# Side-chain swaps in a minibinder against a bacterial YopX domain protein

The surface this 94-residue helical minibinder covered on its target, a bacterial YopX protein domain-containing protein, was made of loops and a few strand residues, with a cluster of phenylalanines among polar and charged side chains.

Target sequence: MKPNKIVLRFINGNIWKGQTSDFFPNKHHFHIQQLNGEIVEVDINQLKAIFFVKDYSGNKNHIKRYNDTVTGAGRKVRVTFFDGECITGYTQGYSPDRQGFFVIPADMKGNNERIYVIRGSIISIEFCDILSGNAQVLDQASLPHIKRE

Starting binder: MIAEIKKRIQKIIVVAEKVAAKQGPMVKEQFLILIKQFKELKASGYSNAKIIDKFFAIASDVFFLFRFVNIPEKKELADKIEGLENYIEEKLRQ

This is the structural model for those sequences.
């Protein structure tokens, strides 16, 4: 199994870099092999977010859903963390029942392929046209394109 | 709309089971978890909004698992999931 290159952002502010082969969205823990070779178990609840970085090998750097169709890119979102930090991107899969959700960064040229945002670390998620700056602040049960009445 | 969503979820389940059968144990286990979630959603009495929310959440997890999948059925599964996502988005715009 090909390992995923990741950067872990912890709630306490720590940043760890390494790779993982056993992170899955439905598991509460996984292992990171850090750059120095040490393997450490990580509990999802310690994290603010997990950044999946791109493979720098040739054509592997483009980030599309599996096929060439752009359908299902998701809704534009602005996610605000407990510390005031914001990220912007696209998500399809936010649900209040889940420990986290994936966000595809709005900056598709950046090094981050996708971000797994830990639900417990955010204070708001806003589904909006990010360029407008007037995103509606929604609670975790309200998704405008899916949950508006 | 819900009947069509559930019908398409069943077609997604069939292809997802084919994909799962060809994976090693760890990835197969994750696909089986997601297939169970699709089955529960299909059998549910949830509101339209809740079905839609959960479908998109499960689909997002499937697309993450695609990093571990290198077989042709991956495209078939992706196409069916994206087709249902598009159907839902079109209906919500109406």
């Amino acid at each position: 199994m090909k390992p995923n290159k990741i950067v872990l952002r912890f709630i306490n502010g720590n940043i760890w870099k390494g790779q993982t082969s056993d992170f899955f969205p439905n598991k509460h823990h996984f292992h990171i092999q850090q750059l120095n070779g040490e393997i450490v178990e990580v509990d999802i609840n310690q994290l603010k977010a997990i950044f999946f970085v791109k493979d720098y090998s040739g054509n592997k750097n483009h980030i599309k859903r599996y096929n060439d169709t752009v359908t299902g890119a998701g809704r534009k979102v602005r996610v605000t963390f407990f510390d005031g930090e914001c990220i912007t991107g696209y998500t399809q899969g936010y649900s209040p029942d889940r420990q986290g959700f994936f966000v595809i960064p709005a900056d598709m040229k950046g090094n981050n392929e996708r971000i797994y945002v830990i639900r417990g670390s955010i204070i708001s998620i806003e589904f909006c046209d990010i360029l407008s700056g007037n995103a509606q602040v929604l609670d975790q049960a309200s998704l405008p394109h899916i949950k508006r009445e | 709309m819900i009947a069509e969503i559930k019908k398409r979820i069943q077609k997604i389940i069939v292809v997802a089971e084919k994909v799962a059968a060809k994976q090693g144990p760890m990835v197969k286990e994750q696909f089986l978890i997601l297939i169970k979630q699709f089955k529960e959603l299909k059998a549910s009495g949830y509101s339209n909004a809740k079905i839609i929310d959960k479908f998109f959440a499960i689909a997002s997890d499937v697309f993450f698992l695609f990093r571990f999948v290198n077989i042709p059925e991956k495209k078939e599964l992706a196409d069916k999931i994206e087709g249902l996502e598009n159907y839902i988005e079109e209906k919500l715009r109406q």

All structures and binding outcomes here came from computation, and none was measured. Each variant was made from the running best and compared with it, and every swap was in the binder.

## Leucine in place of Asp61

With leucine in place of Asp61, predicted binding went sharply downward. This helix 3 aspartate had rested against target Pro25 and formed a salt bridge with target Arg98. The variant could not be placed reliably on the target, plausibly because leucine, though similar in size, offered the arginine no charge.

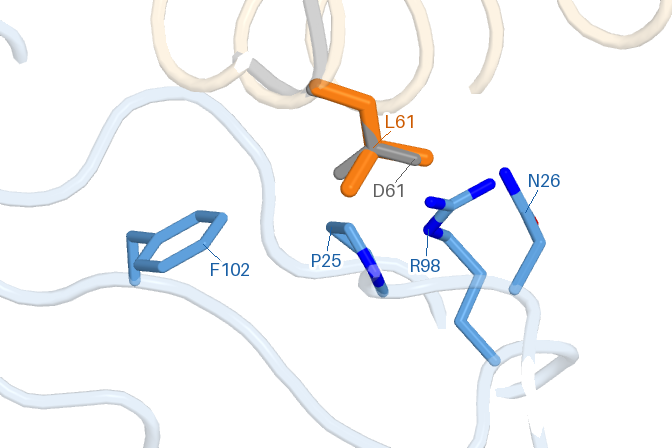
Leucine in place of Asp61, laid onto the earlier pose, with the old side chain gray, the new one orange and target Pro25, Asn26, Arg98 and Phe102 blue. The close-ups each come from a single predicted structure, whose polar contacts are dashed; the text goes by what most predictions agree on, which may be fewer bonds.

## Glutamine in place of Arg67

Glutamine in place of Arg67 was flagged as a predicted affinity gain. The helix 3 arginine had hydrogen-bonded to target Asn4 and paired with target Glu113, but it also lay near the target's positive Arg114. Glutamine kept the hydrogen bond, and binder Phe64 gained contact with that target arginine. Relief of repulsion may have outweighed the lost salt bridge. The swap was carried forward.

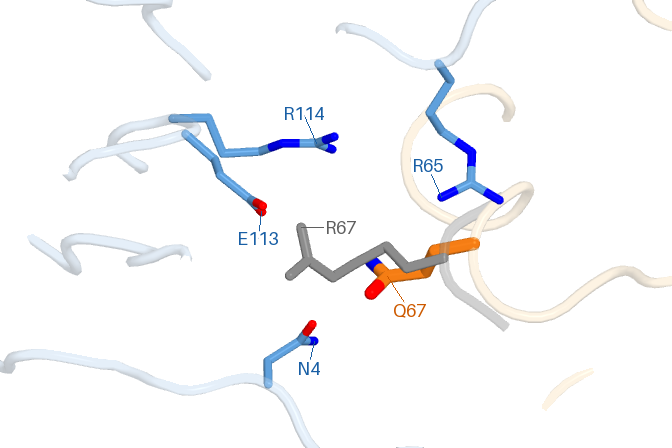
Glutamine in place of Arg67, with target Asn4, Arg65, Glu113 and Arg114.

## Lysine in place of Glu85

All told, the variant with lysine in place of Glu85 was predicted to bind more strongly. On helix 4, Glu85 had hydrogen-bonded to target Gln92 in the starting design but had no stable partner in the running best. Lysine made that bond, perhaps helped by its longer reach, while binder Ala57 lost contact with target Gly93. This became the running best.

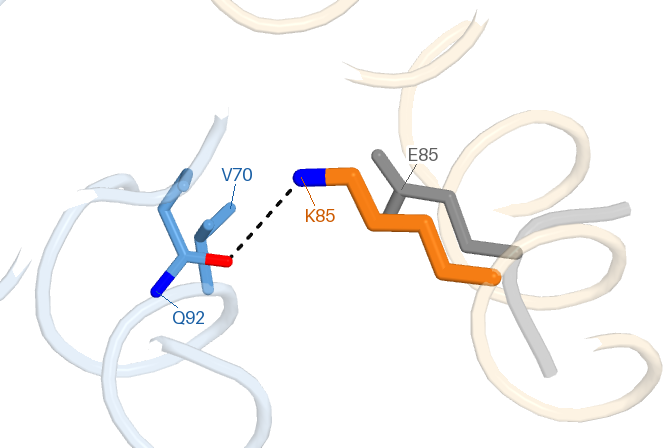
Lysine in place of Glu85, with target Val70 and Gln92.

## Tyrosine in place of Phe64, leucine in place of Phe68

Tyrosine in place of Phe64 with leucine in place of Phe68 sent predicted binding steeply down. From helix 3, Phe64 had nestled among target Phe23, Phe24, Pro25, Phe52, Phe102 and Arg114, while Phe68 lay against target Met1 and Phe24. No dependable complex emerged. Burying a hydroxyl or losing a ring could each have hurt, and the pair did not separate them.

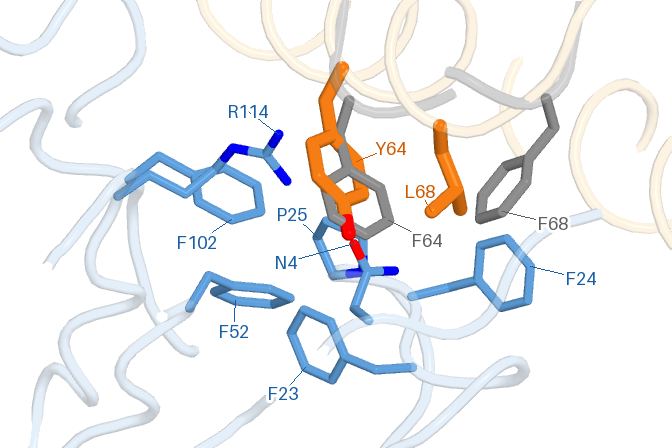
Tyrosine in place of Phe64 and leucine in place of Phe68, with target Phe23, Phe24, Pro25, Phe52 and Phe102.

## Asparagine in place of Phe63, tyrosine in place of Phe68

The flag on asparagine in place of Phe63 plus tyrosine in place of Phe68 was a gain in computed affinity. Phe63, on helix 3, had leaned on target Tyr66, whereas asparagine only grazed target Arg114. Tyr68 preserved the packing against target Met1 and Phe24 and added a hydrogen bond to target Asn4. That bond was an appealing explanation, but neither swap was tried alone. Both were kept.

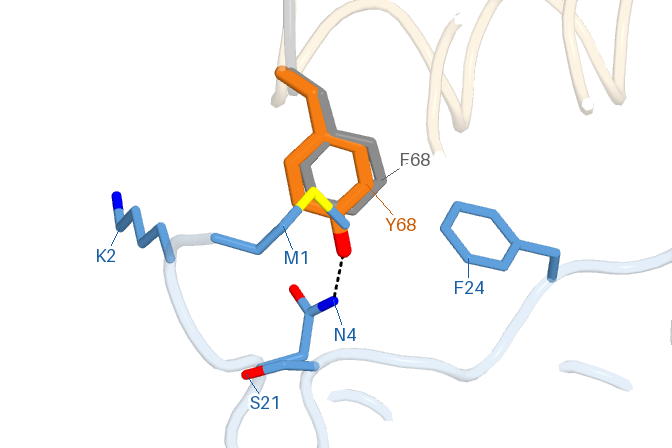
Tyrosine in place of Phe68, with target Met1, Asn4 and Phe24.

## Isoleucine in place of Gln30

Overall, the variant with isoleucine in place of Gln30 was expected to bind far more weakly. Either side chain touched target Phe24 from helix 2, but the binder shifted. Binder Met26 lost target Asp22 and Phe24, and binder Gln37 lost its hydrogen bond to target Asn26. New contacts, including binder Leu34 with target Phe24 and binder Gln67 with target Arg114, apparently did not compensate. The branched side chain may have fitted the original pose poorly.

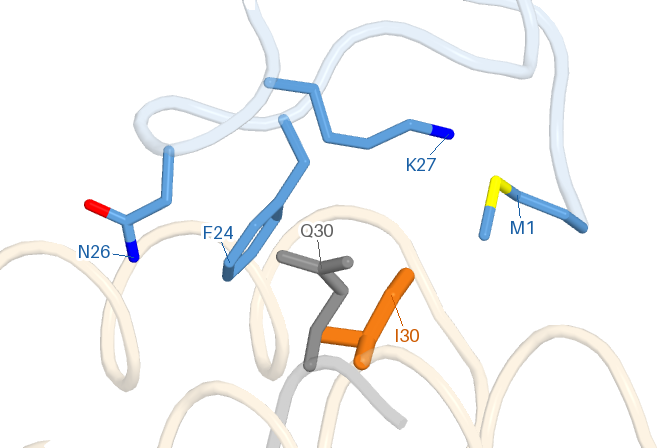
Isoleucine in place of Gln30, with target Met1, Phe24, Asn26 and Lys27.

## Glutamate in place of Lys54

For glutamate in place of Lys54, the direction of predicted binding was upward. The helix 3 lysine had formed a salt bridge with target Asp97. Glutamate instead paired with target Arg98 and hydrogen-bonded to target Ser95. It sat near the like-charged target Asp97, but binder Lys50 took over that salt bridge, probably softening the repulsion. The swap joined the running best.

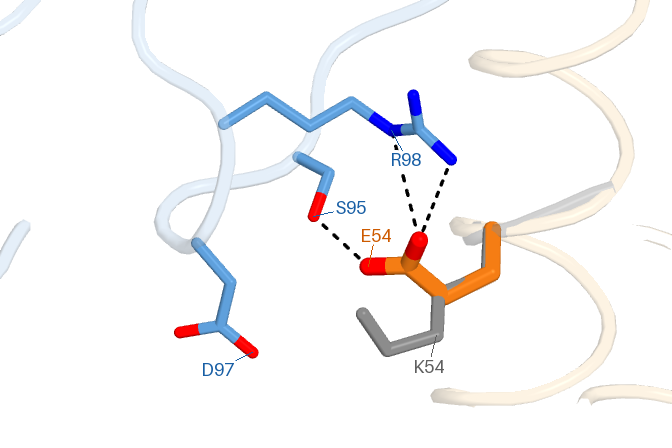
Glutamate in place of Lys54, with the old binder laid onto the new pose beside target Ser95, Asp97 and Arg98.

## Tryptophan in place of Asn63, serine in place of Gln67

Tryptophan in place of Asn63 with serine in place of Gln67 was flagged as a large predicted affinity loss. Both old residues had made only glancing contact. Tryptophan packed against target Tyr66, Thr69, Ile104 and Arg114 and hydrogen-bonded to the threonine, while serine brushed target Arg65 instead of Asn4. These richer contacts did not explain the loss.

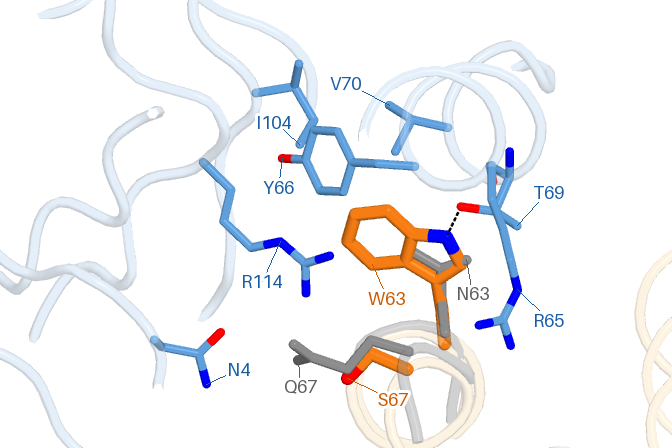
Tryptophan in place of Asn63 and serine in place of Gln67, with target Asn4, Arg65, Tyr66, Thr69, Ile104 and Arg114.

## Asparagine in place of Ala78

On balance, the variant with asparagine in place of Ala78 was modelled to bind about as before. Neither residue at this helix 4 position held a lasting contact with the target, so the amide presumably had nothing to engage. Alanine stayed.

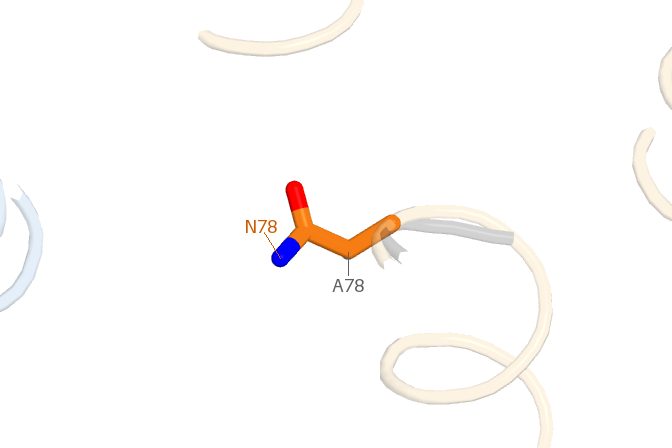
Asparagine in place of Ala78, with the old binder laid onto the new pose and no target residue near enough to draw.

## Glutamine in place of Ile58, isoleucine in place of Gln67

Predicted binding fell a long way with glutamine in place of Ile58 and isoleucine in place of Gln67, both on helix 3. Position 58 skimmed target Arg98 before and after. Ile67 lightly touched target Asn4, as glutamine had, and also target Arg114. Such small changes left the result unexplained, though a hydrophobic group beside polar partners may have contributed.

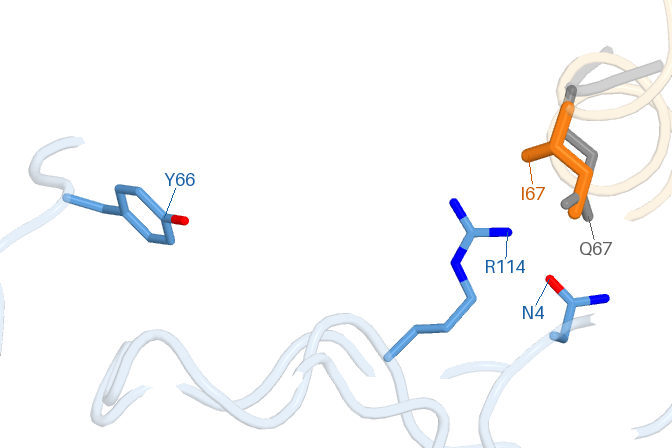
Isoleucine in place of Gln67, with target Asn4, Tyr66 and Arg114.

## Glutamate in place of Met26

Glutamate in place of Met26 was flagged as roughly neutral for predicted affinity. The helix 2 methionine had lain against target Met1, Asp22 and Phe24. Glutamate retained target Phe24 and formed a salt bridge with target Lys27, but brought its charge near target Asp22, and binder Lys85 lost its bond to target Gln92. Gains and losses seemed to cancel, and methionine stayed.

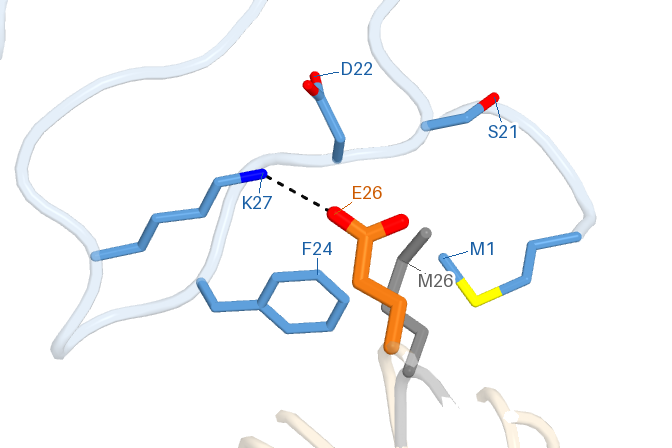
Glutamate in place of Met26, with target Met1, Asp22, Phe24 and Lys27.

## Lysine in place of Ile58, tyrosine in place of Asp61

All told, lysine in place of Ile58 with tyrosine in place of Asp61 gave far weaker predicted binding. Ile58 had scarcely reached target Arg98, but Asp61 had paired with it, touched target Pro25 and hydrogen-bonded to target Asn26. The variant had no trustworthy pose. Losing the aspartate was the likelier cause, given the earlier leucine result, although lysine could also have repelled the arginine.

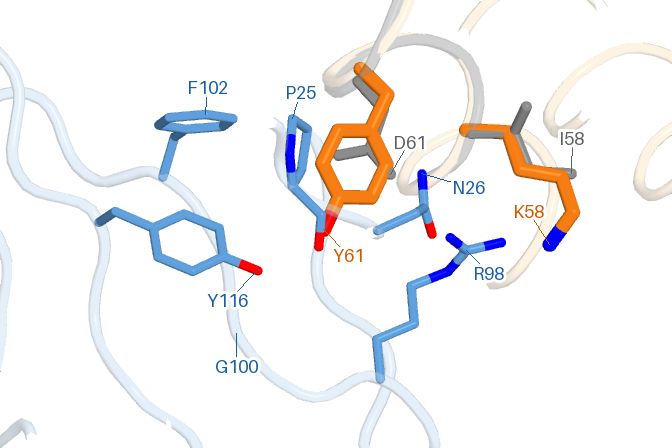
Lysine in place of Ile58 and tyrosine in place of Asp61, laid onto the earlier pose beside target Pro25, Asn26 and Arg98.

## Tryptophan in place of Phe64

With tryptophan in place of Phe64, predicted binding stayed about level. The larger ring kept all of phenylalanine's partners, reached target Asn4 and hydrogen-bonded to the backbone of target Phe23. The pocket seemed to accept a bigger aromatic without rewarding it, and the running best kept phenylalanine.

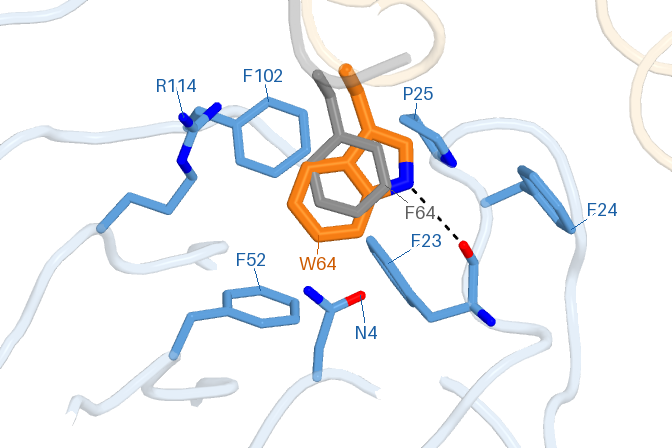
Tryptophan in place of Phe64, with target Asn4, Phe23, Phe24, Phe52 and Phe102.

## Tryptophan in place of Phe56

The flag on tryptophan in place of Phe56 was a loss of computed affinity. The helix 3 phenylalanine had just brushed target Gln92 and Gly93. Tryptophan pressed more fully on that glutamine, but binder Val27 lost contact with target Met1. Extra bulk here may have eased the binder away elsewhere.

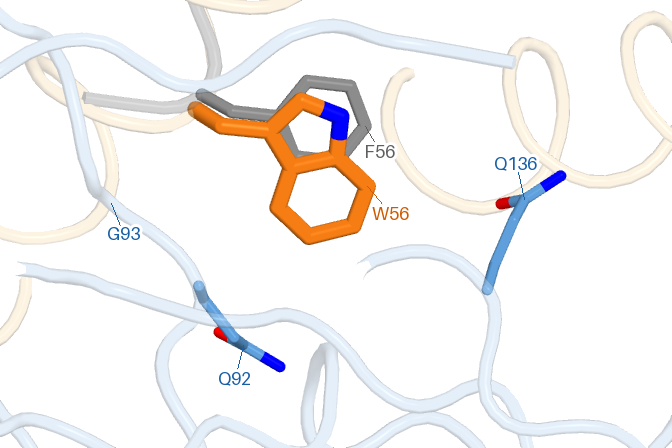
Tryptophan in place of Phe56, with target Gln92, Gly93 and Gln136.

## Asparagine in place of Phe64

In sum, the variant with asparagine in place of Phe64 was predicted to bind much more weakly. Asparagine still met target Pro25 and Phe102 and hydrogen-bonded to target Arg114, but it gave up target Phe23, Phe24 and Phe52. Binder Val27 also lost target Met1. A small polar group probably left this hydrophobic pocket underfilled.

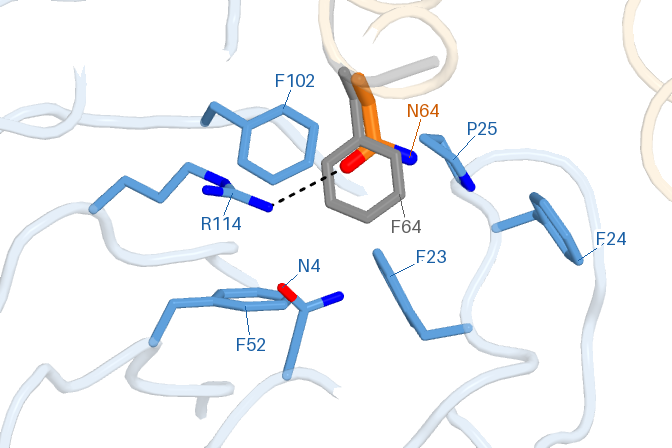
Asparagine in place of Phe64, with target Phe23, Phe24, Pro25, Phe52, Phe102 and Arg114.

## Lysine in place of Ala57, isoleucine in place of Phe64

Lysine in place of Ala57 with isoleucine in place of Phe64 drove modelled binding sharply downward. Ala57, on helix 3, had sat against target Arg98, and Phe64 had filled the aromatic pocket. No convincing arrangement was found for the variant. Lysine may have crowded and repelled the arginine, or isoleucine may have been a poor substitute for a flat ring.

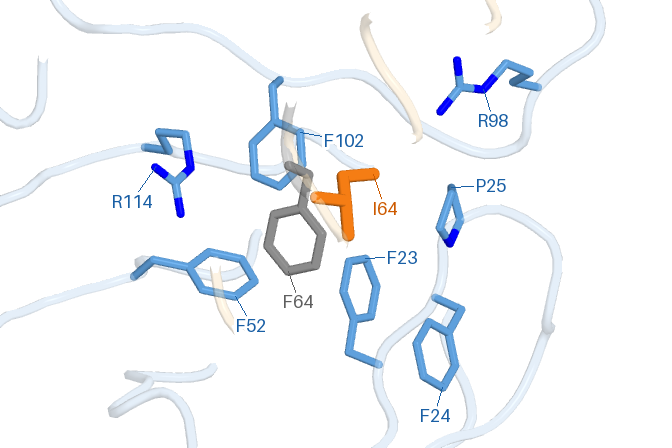
Isoleucine in place of Phe64, with target Phe23, Phe24, Phe52, Arg98 and Phe102.

## Histidine in place of Gln67

Histidine in place of Gln67 was flagged as an expected affinity loss. Glutamine by then only grazed target Asn4, whereas histidine packed against target Lys2 and Asn4 and hydrogen-bonded to both, the lysine through its backbone. The added contacts gave no clear reason for the decline.

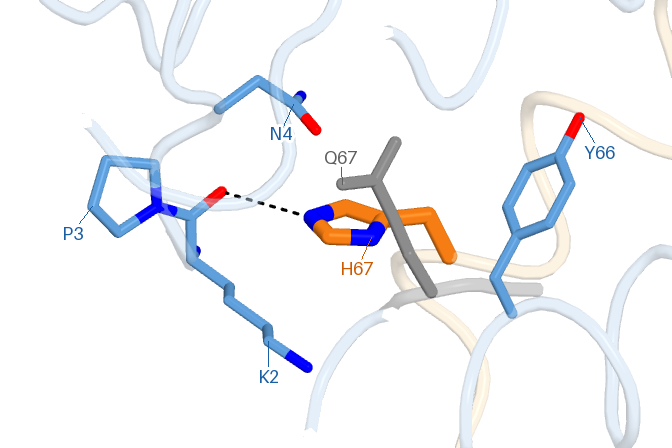
Histidine in place of Gln67, with target Lys2, Pro3, Asn4 and Tyr66.

## Isoleucine in place of Leu92

Overall, the variant with isoleucine in place of Leu92 was predicted to bind much the same. Neither isomer consistently reached the target from helix 4. Binder Lys85 lost its hydrogen bond to target Gln92 at no evident cost, and leucine stayed.

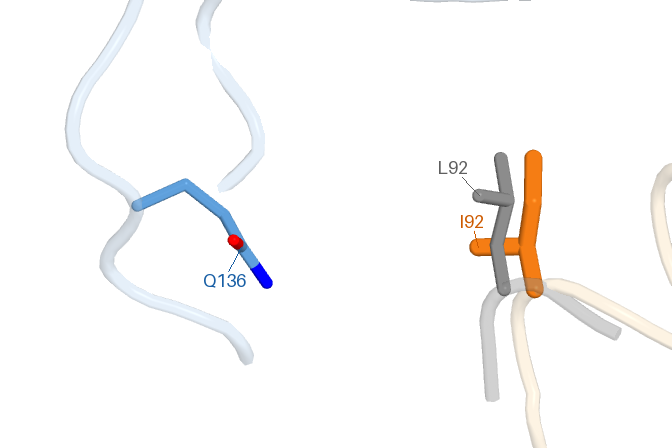
Isoleucine in place of Leu92, with target Gln136.

## The best design and what this target wants

The best design carried glutamate in place of Lys54, asparagine in place of Phe63, glutamine in place of Arg67, tyrosine in place of Phe68 and lysine in place of Glu85. Its predicted binding was far better than the start's, and its interface was modelled with confidence.

Final binder: MIAEIKKRIQKIIVVAEKVAAKQGPMVKEQFLILIKQFKELKASGYSNAKIIDEFFAIASDVNFLFQYVNIPEKKELADKIEGLKNYIEEKLRQ

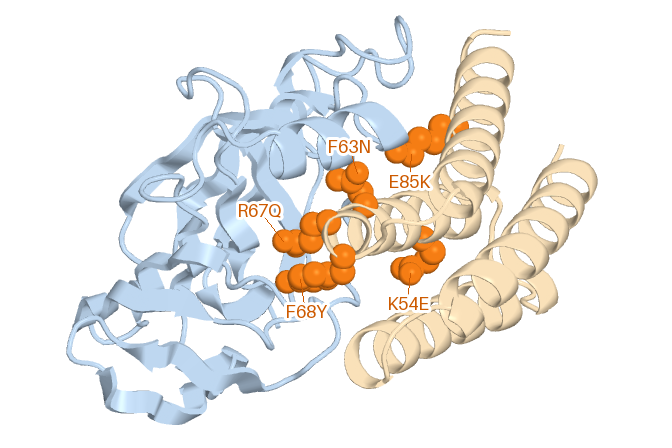
The whole final complex, with the target pale blue, the binder pale orange and side chains that differ from the start as orange spheres.

The predictions favored two anchors on binder helix 3: a large hydrophobic aromatic at position 64, phenylalanine or tryptophan, in the target's phenylalanine cluster, and aspartate at 61 facing target Arg98 and Asn26. Around these they favored binder Glu54 beside target Ser95 and Arg98, with binder Lys50 answering target Asp97, and glutamine over arginine or histidine at 67. Binder Tyr68, on target Met1, Phe24 and Asn4, was favored together with Asn63. Lysine was preferred at 85, although its hydrogen bond seemed dispensable. On helix 2, position 26 tolerated methionine or glutamate, while position 30 strongly preferred glutamine to isoleucine.

The predictions argued against replacing binder Asp61 with a hydrophobic residue, putting a small polar side chain at 64, enlarging 56, or placing positive charge beside the target's arginines. Extra contacts alone were a poor guide, since several variants gained them while predicted binding stayed level or fell.